# Mutating a nanobody against UPF0235 protein A3840_02065

The target is the UPF0235 protein A3840_02065 from Alphaproteobacteria, or possibly one domain of it. The site is a largely hydrophobic groove between an N-terminal strand and a C-terminal helix, bordered by a neighbouring strand and loop.

Target sequence: MQASGLILHVRVTPNAGRDAIMGVESRDDGTSVLRVRVAAVPDKGKANAALMALLARALDVPKSSLSLVSGETGRIKALAVKGDADLLAARARALA

Starting nanobody: QVQLQESGGGLVQPGGSLRLSCAASGFSSSTERMRWYRQAPGEEREFVAFIRLSDGSTNYADSVKGRFTISRDNGKNTLYLQMNSLKPEDTAVYFCVAEFAPFLQSWGQGTQVTVSS

Folding the sequences together gives this model.
């Protein structure tokens, strides 16, 4: 079952040289993901926390508005985001 | 928040047809594409079709080309998937998706389609 609401789709590379947003990647399942690198080690708790901190800064939203909804152990993750859809769409396009 | 509600699923024999609907509420003017995905038990989600809202252009997975048609209702926020010549391998939960940016989407809860004799 897919989570409802506004969902961000990302591919995370942990244990990278630095935290960075690398652009958009198209997937075979017809979705696109935002490629993200985090310096944090691939311990799921640490990499996930670093990912959410980075995305909160990039989207200019409080960290509390982001939550992980799928991909806890995988590199492809879906995060729920609270906020105005038009504002978030504009910010998301700027990251592409 | 944008909310999406799928309907029209059900049980149908091979070779039959179904029309799925997706009602959108709270719709954002920023929506760029509407999509259908499907997921069979134990499988990953599979892209089915999208329609770009700006120009009405469409795209289909190879597995459904010529059999499925995505469309939308003029003046309303309703997305359709006409499914013809259904096969047992089309059995899945079908999801409606609104795409605001390449990686920012809203997903519905899904509607079950079962193709079986």
């Amino acid at each position: 079952m897919q989570a409802s609401g506004l969902i961000l789709h990302v591919r995370v590379t942990p244990n990278a040289g630095r935290d960075a947003i690398m652009g958009v990647e198209s997937r075979d399942d017809g979705t696109s993901v935002l490629r993200v690198r985090v310096a944090a080690v691939p311990d799921k708790g640490k990499a996930n926390a670093a990912l959410m901190a980075l995305l909160a800064r990039a989207l200019d939203v409080p960290k509390s508005s982001l939550s992980l909804v799928s991909g806890e152990t995988g590199r492809i993750k879906a995060l729920a985001v609270k906020g105005d859809a038009d504002l978030l769409a504009a910010r998301a396009r700027a990251l592409a | 928040q944008v909310q999406l509600q799928e309907s029209g699923g059900g049980l149908v024999q091979p070779g039959g047809s179904l029309r799925l609907s997706c009602a959108a509420s709270g719709f954002s003017s920023s929506t760029e594409r509407m999509r259908w995905y499907r997921q069979a038990p134990g499988e990953e989600r599979e892209f089915v079709a999208f329609i770009r809202l700006s120009d009405g252009s469409t795209n289909y997975a190879d597995s459904v080309k010529g059999r499925f048609t995505i469309s939308r209702d003029n003046g309303k926020n309703t997305l359709y998937l006409q499914m013809n010549s259904l096969k047992p391998e089309d059995t899945a939960v079908y999801f409606c998706v609104a795409e605001f940016a390449p990686f920012l989407q809203s997903w519905g809860q899904g509607t079950q389609v079962t193709v079986s004799s």

The structures and all effects on binding are model predictions, with no assay behind them. Residues are numbered sequentially along each chain, not by an antibody scheme, and mutations always refer to the nanobody.

At the start, CDR3 runs along the target's strand, pairing backbone to backbone with Ile7 and His9, while its Phe103 and Leu104 point into the groove. CDR1 reaches the target's Asp86 and Arg93 on the helix and Gly30 in the loop.

## Mutant 1: A101W/F103I

A101W/F103I scores far below the starting design, which is kept. The model cannot place this mutant reliably, so there are no new contacts to read. Ala101 lay against the target's Ala92, and Phe103 filled a pocket of target Leu8, Val24, Val33, Leu34, Ala92 and Leu95. Tryptophan may crowd the helix, or isoleucine may underfill the pocket.

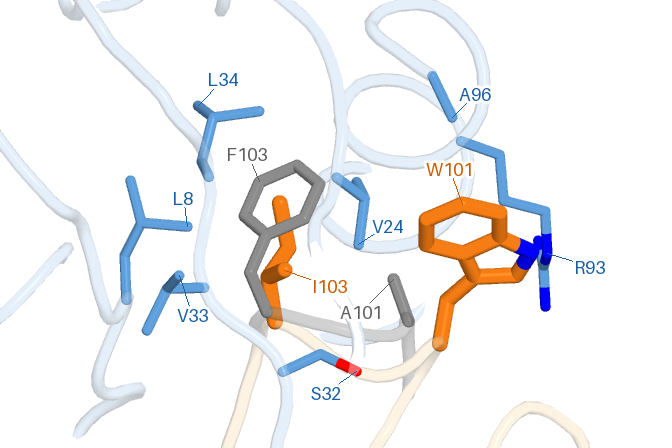
F103I and A101W near target Leu8, Val24, Leu34 and Arg93, with old side chains gray, new ones orange and target residues blue. Dashes in these pictures mark polar contacts in a single prediction; the text goes by what most predictions agree on, which may be fewer bonds.

## Mutant 2: Q105D/S106Y

Q105D/S106Y is expected to help, and it becomes the best design so far. Asp105 keeps glutamine's hydrogen bonds to the target's Ile7 backbone and His9. Tyr106 gives up serine's bond to the target's Gly5 backbone and lies against Gly5 and Leu6, while the nanobody's Trp107 now pairs with Gly5 through its own backbone. Longer strand pairing and more buried surface could explain the gain, though the two mutations cannot be separated.

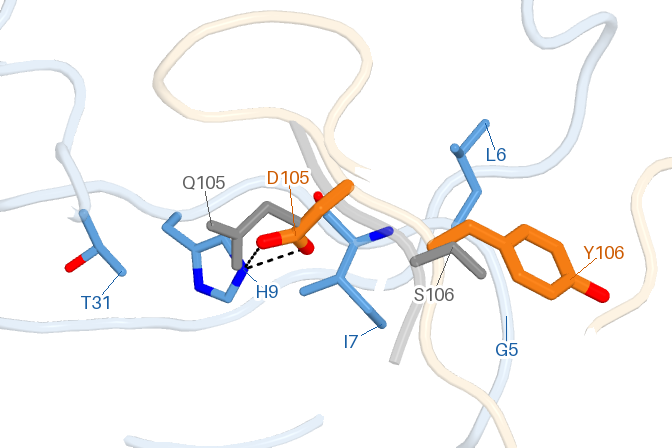
Q105D and S106Y beside target Gly5, Leu6, Ile7 and His9.

## Mutant 3: P102L/L104I/Y106D

P102L/L104I/Y106D is predicted to be very harmful and is dropped. Leu102 still touches the target's Val24, but Ile104 no longer reaches Leu88 and Ala89 on the helix. Asp106 only grazes target Gly5 and Leu6, and the nanobody's Trp107 comes away from the strand. The loop seems to loosen on both sides of the groove.

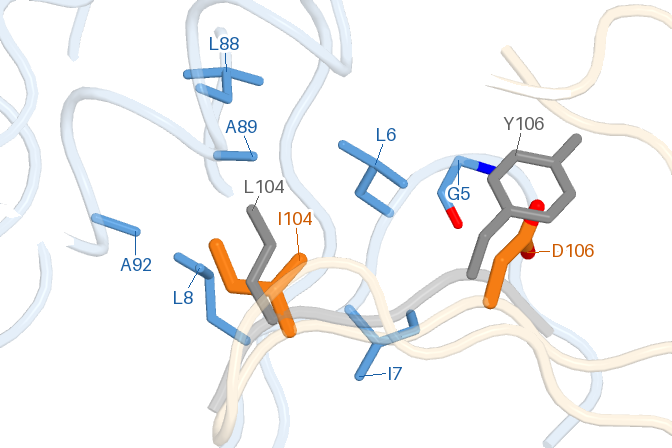
L104I and Y106D with target Gly5, Leu6, Leu88 and Ala89.

## Mutant 4: L53I/F103Y/D105Q

L53I/F103Y/D105Q scores below mutant 2, which stays in place. Position 53, in CDR2, has no lasting target contact with either side chain. Tyr103 occupies the pocket, losing target Leu95 but hydrogen bonding to the Ala92 backbone. Gln105 still bonds to the target's His9 without packing against it, and the nanobody's Arg33 loses its bond to target Gly30. No single mutation can be blamed.

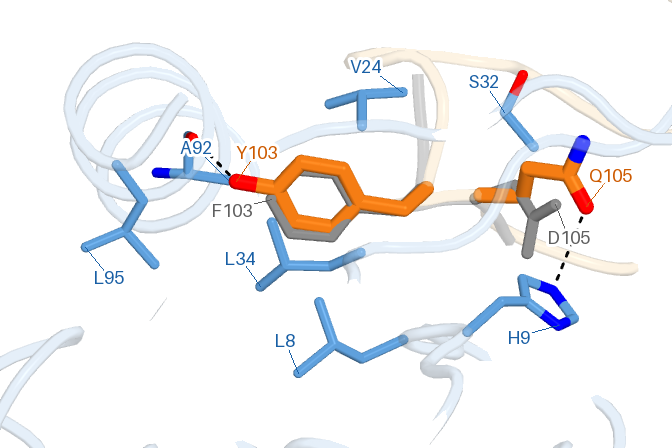
F103Y and D105Q among target Leu8, His9, Ala92 and Leu95.

## Mutant 5: A101P/D105Y

The pair A101P/D105Y is expected to hurt, so it is set aside. Proline, like alanine, only brushes the helix. Tyr105 exchanges the hydrogen bond to target His9 for one to the Ser32 backbone and packing on Thr31. Meanwhile the nanobody's Phe100 loses its backbone bond to target Arg93, and Phe103 slips off target Val24, perhaps because adjacent prolines reshape the loop.

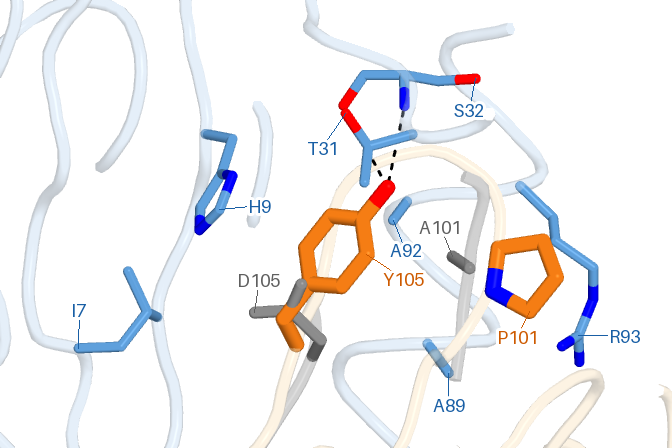
D105Y and A101P with target His9, Thr31, Ser32 and Arg93.

## Mutant 6: R33N/F103W/D105I

R33N/F103W/D105I scores below the best design so far and is not kept. Trp103 reaches deeper, to the target's Val10, Leu55 and Leu59, while leaving Val24. Asn33 loses arginine's bond to the target's Gly30 backbone, and Ile105 has no polar group to offer target His9. The pocket can apparently take a larger ring, but any benefit fails to offset the other changes.

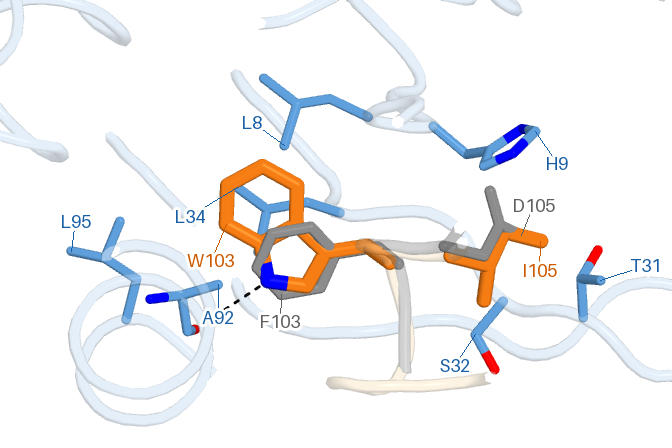
F103W and D105I with target Leu8, His9, Thr31 and Leu95.

## Mutant 7: F100D/D105M

F100D/D105M is predicted to do great harm and is discarded. No dependable complex emerges. Phe100 had covered the target's Leu6 and Ala85, a greasy patch that would probably suit a carboxylate poorly, and methionine is a poor substitute for Asp105 as a hydrogen-bond partner of target His9.

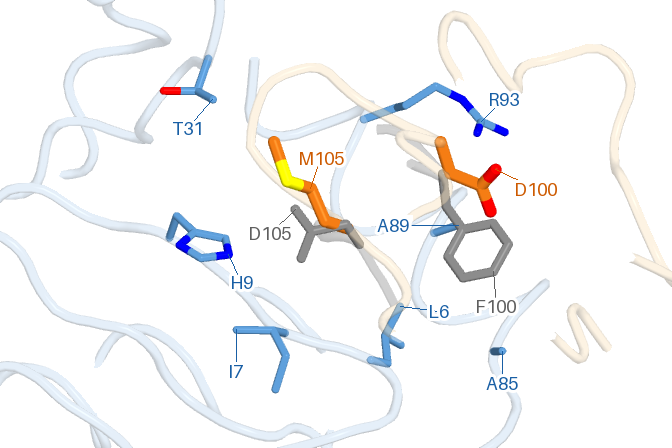
D105M and F100D near target Leu6, His9, Ala85 and Arg93.

## Mutant 8: S30G/F100L/F103L

With S30G/F100L/F103L the design scores below mutant 2, which again stands. Gly30 in the nanobody loses serine's bonds to target Asp86 and Arg93. Leu100 keeps the backbone bond to Arg93 but leaves the target's Leu6 and Ala85, and Leu103 falls short of target Val24 and Leu95. All three side chains shrink, and the interface thins accordingly.

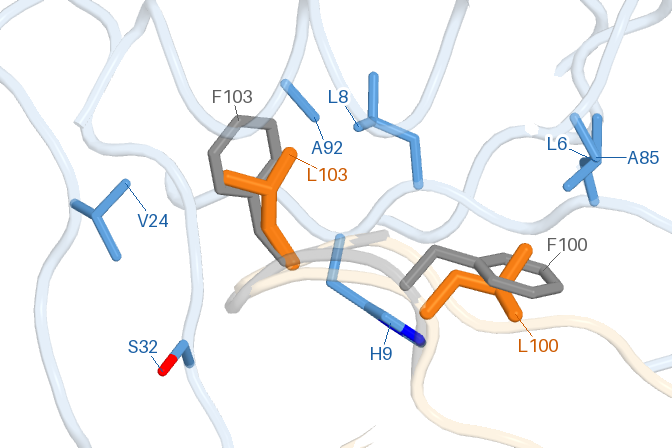
F103L and F100L with target Leu6, Leu8, Val24 and Ala85.

## Mutant 9: T58I/F100L/F103Y

T58I/F100L/F103Y scores above mutant 2 and takes over as the best design so far. Leu100 again retains just the backbone bond to target Arg93. Tyr103 keeps most of the pocket and bonds to the target's Ala92 backbone, which would satisfy its buried hydroxyl. Position 58, in CDR2, stays clear of the target. Both CDR3 mutations appeared earlier in lower-scoring mutants, so context matters, and the contacts do not settle what drives the gain.

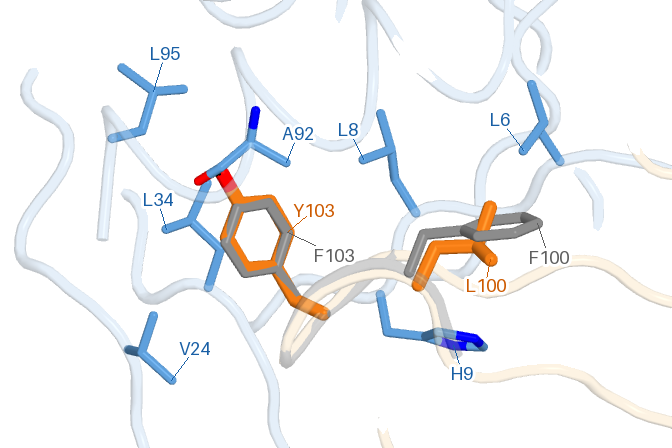
F103Y and F100L with target Leu6, Leu8, Val24 and Ala92.

## Mutant 10: L100V/Y103D

L100V/Y103D is expected to hurt, and mutant 9 is retained. Val100 keeps the bond to target Arg93 and adds packing on Ala89. Asp103 holds the strand pairing but loses the target's Val24 and Ala92. A short, charged side chain in a hydrophobic pocket is the likelier culprit.

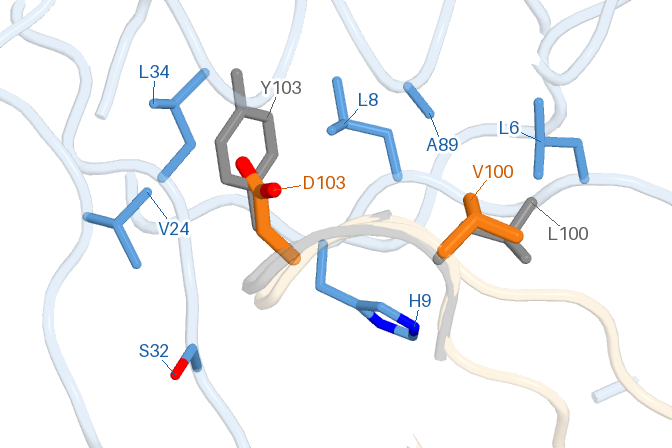
Y103D and L100V with target Leu8, Val24, Leu34 and Ala89.

## Mutant 11: R33S/L104W/D105E

R33S/L104W/D105E scores far below mutant 9 and goes no further. Its binding mode is too uncertain to interpret. Leu104 had fitted between the target's Leu6 and Leu8 on the strand and Leu88, Ala89 and Ala92 on the helix, where tryptophan may be too bulky. Shortening Arg33 or lengthening Asp105 could also contribute.

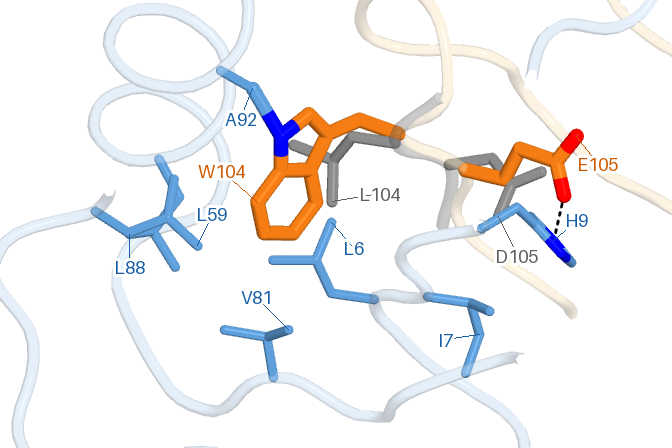
L104W and D105E near target Leu6, His9, Leu88 and Ala92.

## Mutant 12: Y103K/D105E

Y103K/D105E is predicted to be strongly harmful and is not carried forward. Lys103 touches the same target residues as tyrosine, even bonding to the Ala92 backbone, and Glu105 reproduces aspartate's contacts. The contacts alone therefore do not explain the drop. One plausible cost is stripping water from lysine's charge in a nonpolar pocket.

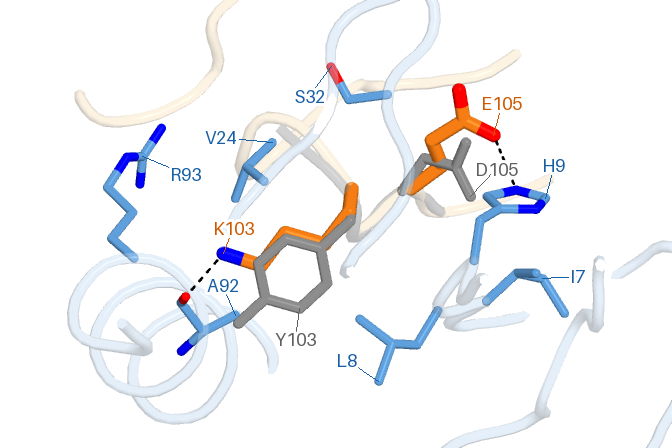
Y103K and D105E with target Leu8, His9, Val24 and Ala92.

## Mutant 13: L100P/D105I

L100P/D105I is expected to hurt badly, leaving mutant 9 in place. Pro100 preserves the backbone bond to target Arg93, while Ile105 packs on target His9 but cannot hydrogen bond to it. That is a modest change for so large a loss, and proline may also strain the base of CDR3.

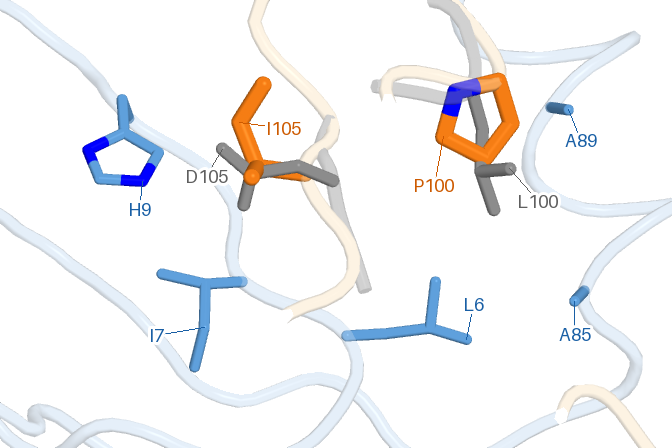
D105I and L100P near target Leu6, Ile7, His9 and Ala89.

## Mutant 14: S28T/A101T/Y103F

S28T/A101T/Y103F is predicted to be harmless, scoring about level with mutant 9, which is kept. Thr28 bonds to the target's Asp86, which serine scarcely reached, and Thr101 adds packing on target Ala89. Phe103 loses the hydroxyl's bond to target Ala92 but touches Ala96, and neighbouring CDR3 residues shed some packing. Gains and losses may cancel, and either ring appears acceptable in the pocket.

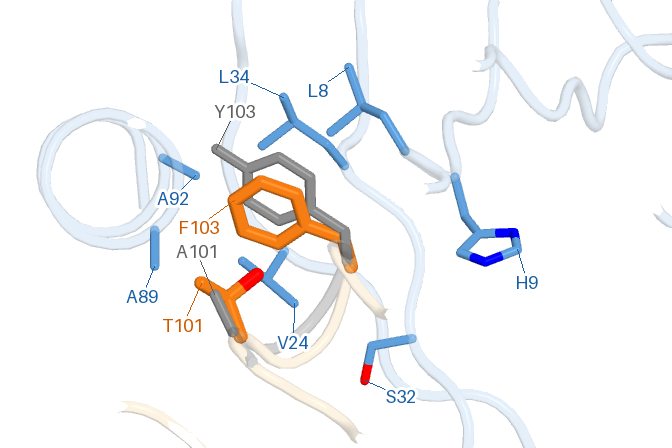
Y103F and A101T with target Leu8, Val24, Ala89 and Ala92.

## Mutant 15: D105Q/Y106S

D105Q/Y106S, which restores the starting residues, scores below mutant 9 and is dropped. Gln105 makes the same contacts as aspartate, whereas Ser106 hardly meets the target's Gly5 and Leu6. This agrees with mutant 2 and suggests that the tyrosine's packing matters, although the pair again changes together.

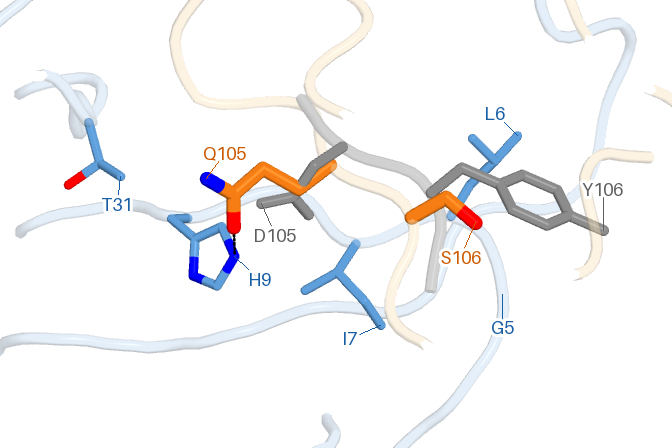
D105Q and Y106S beside target Gly5, Leu6, Ile7 and His9.

## Mutant 16: R33Y/L53R

R33Y/L53R is predicted to be helpful and replaces mutant 9 as the best design so far. Tyr33 rests on the target's Gly30 without arginine's hydrogen bond, and Arg53 makes no persistent contact. The contacts do not account for the gain. A flat ring may suit the exposed glycine, or arginine may suit a solvent-facing position better than leucine.

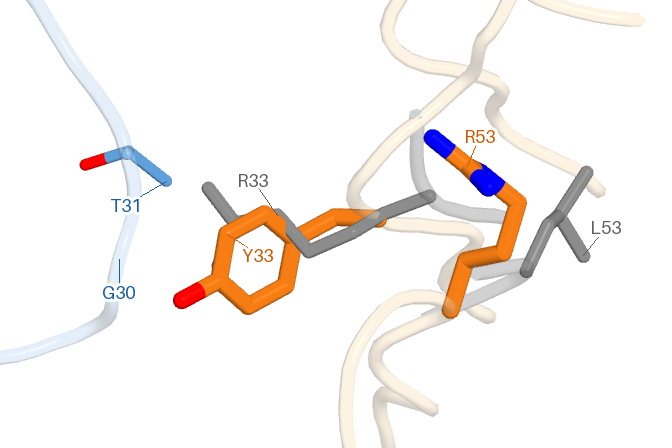
R33Y and L53R with target Gly30 and Thr31.

## The resulting design

Mutant 16 is the best overall. It carries R33Y/L53R/T58I/F100L/F103Y/Q105D/S106Y, scores far above the start and has a confidently predicted interface.

Final sequence: QVQLQESGGGLVQPGGSLRLSCAASGFSSSTEYMRWYRQAPGEEREFVAFIRRSDGSINYADSVKGRFTISRDNGKNTLYLQMNSLKPEDTAVYFCVAELAPYLDYWGQGTQVTVSS

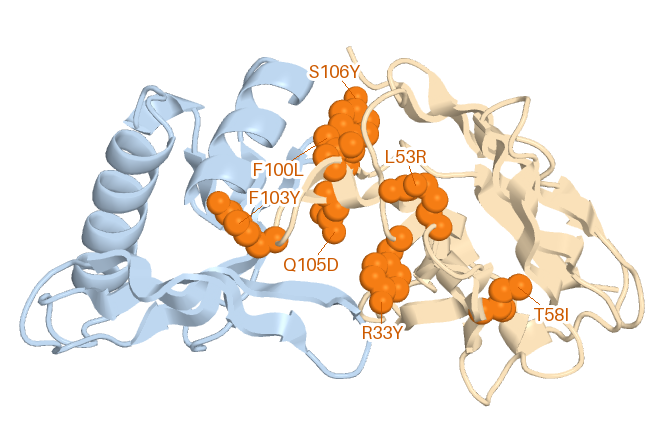
The final complex, with the target pale blue, the nanobody pale orange and side chains that differ from the start as orange spheres.

## What this target wants

The predictions favor a CDR3 that pairs with the target's strand, through binder residues 103, 105 and 107 facing His9, Ile7 and Gly5. They favor tyrosine or phenylalanine at 103 for the pocket around target Leu8, Val24, Leu34 and Ala92, and leucine at 104 to bridge strand and helix. Aspartate at 105 beside target His9 does best together with tyrosine at 106 over Gly5 and Leu6.

Around this core, the better designs have leucine or phenylalanine at 100, with its backbone bonded to target Arg93, a small residue at 101 and proline at 102. Tyrosine or arginine at 33 meets the target's Gly30.

Mutations were only tried in combination, so the warnings are inferences. The predictions disfavor charged or aliphatic residues at 103, aspartate or proline at 100, tryptophan or proline at 101, replacing Leu104, hydrophobic residues at 105 and small polar ones at 106.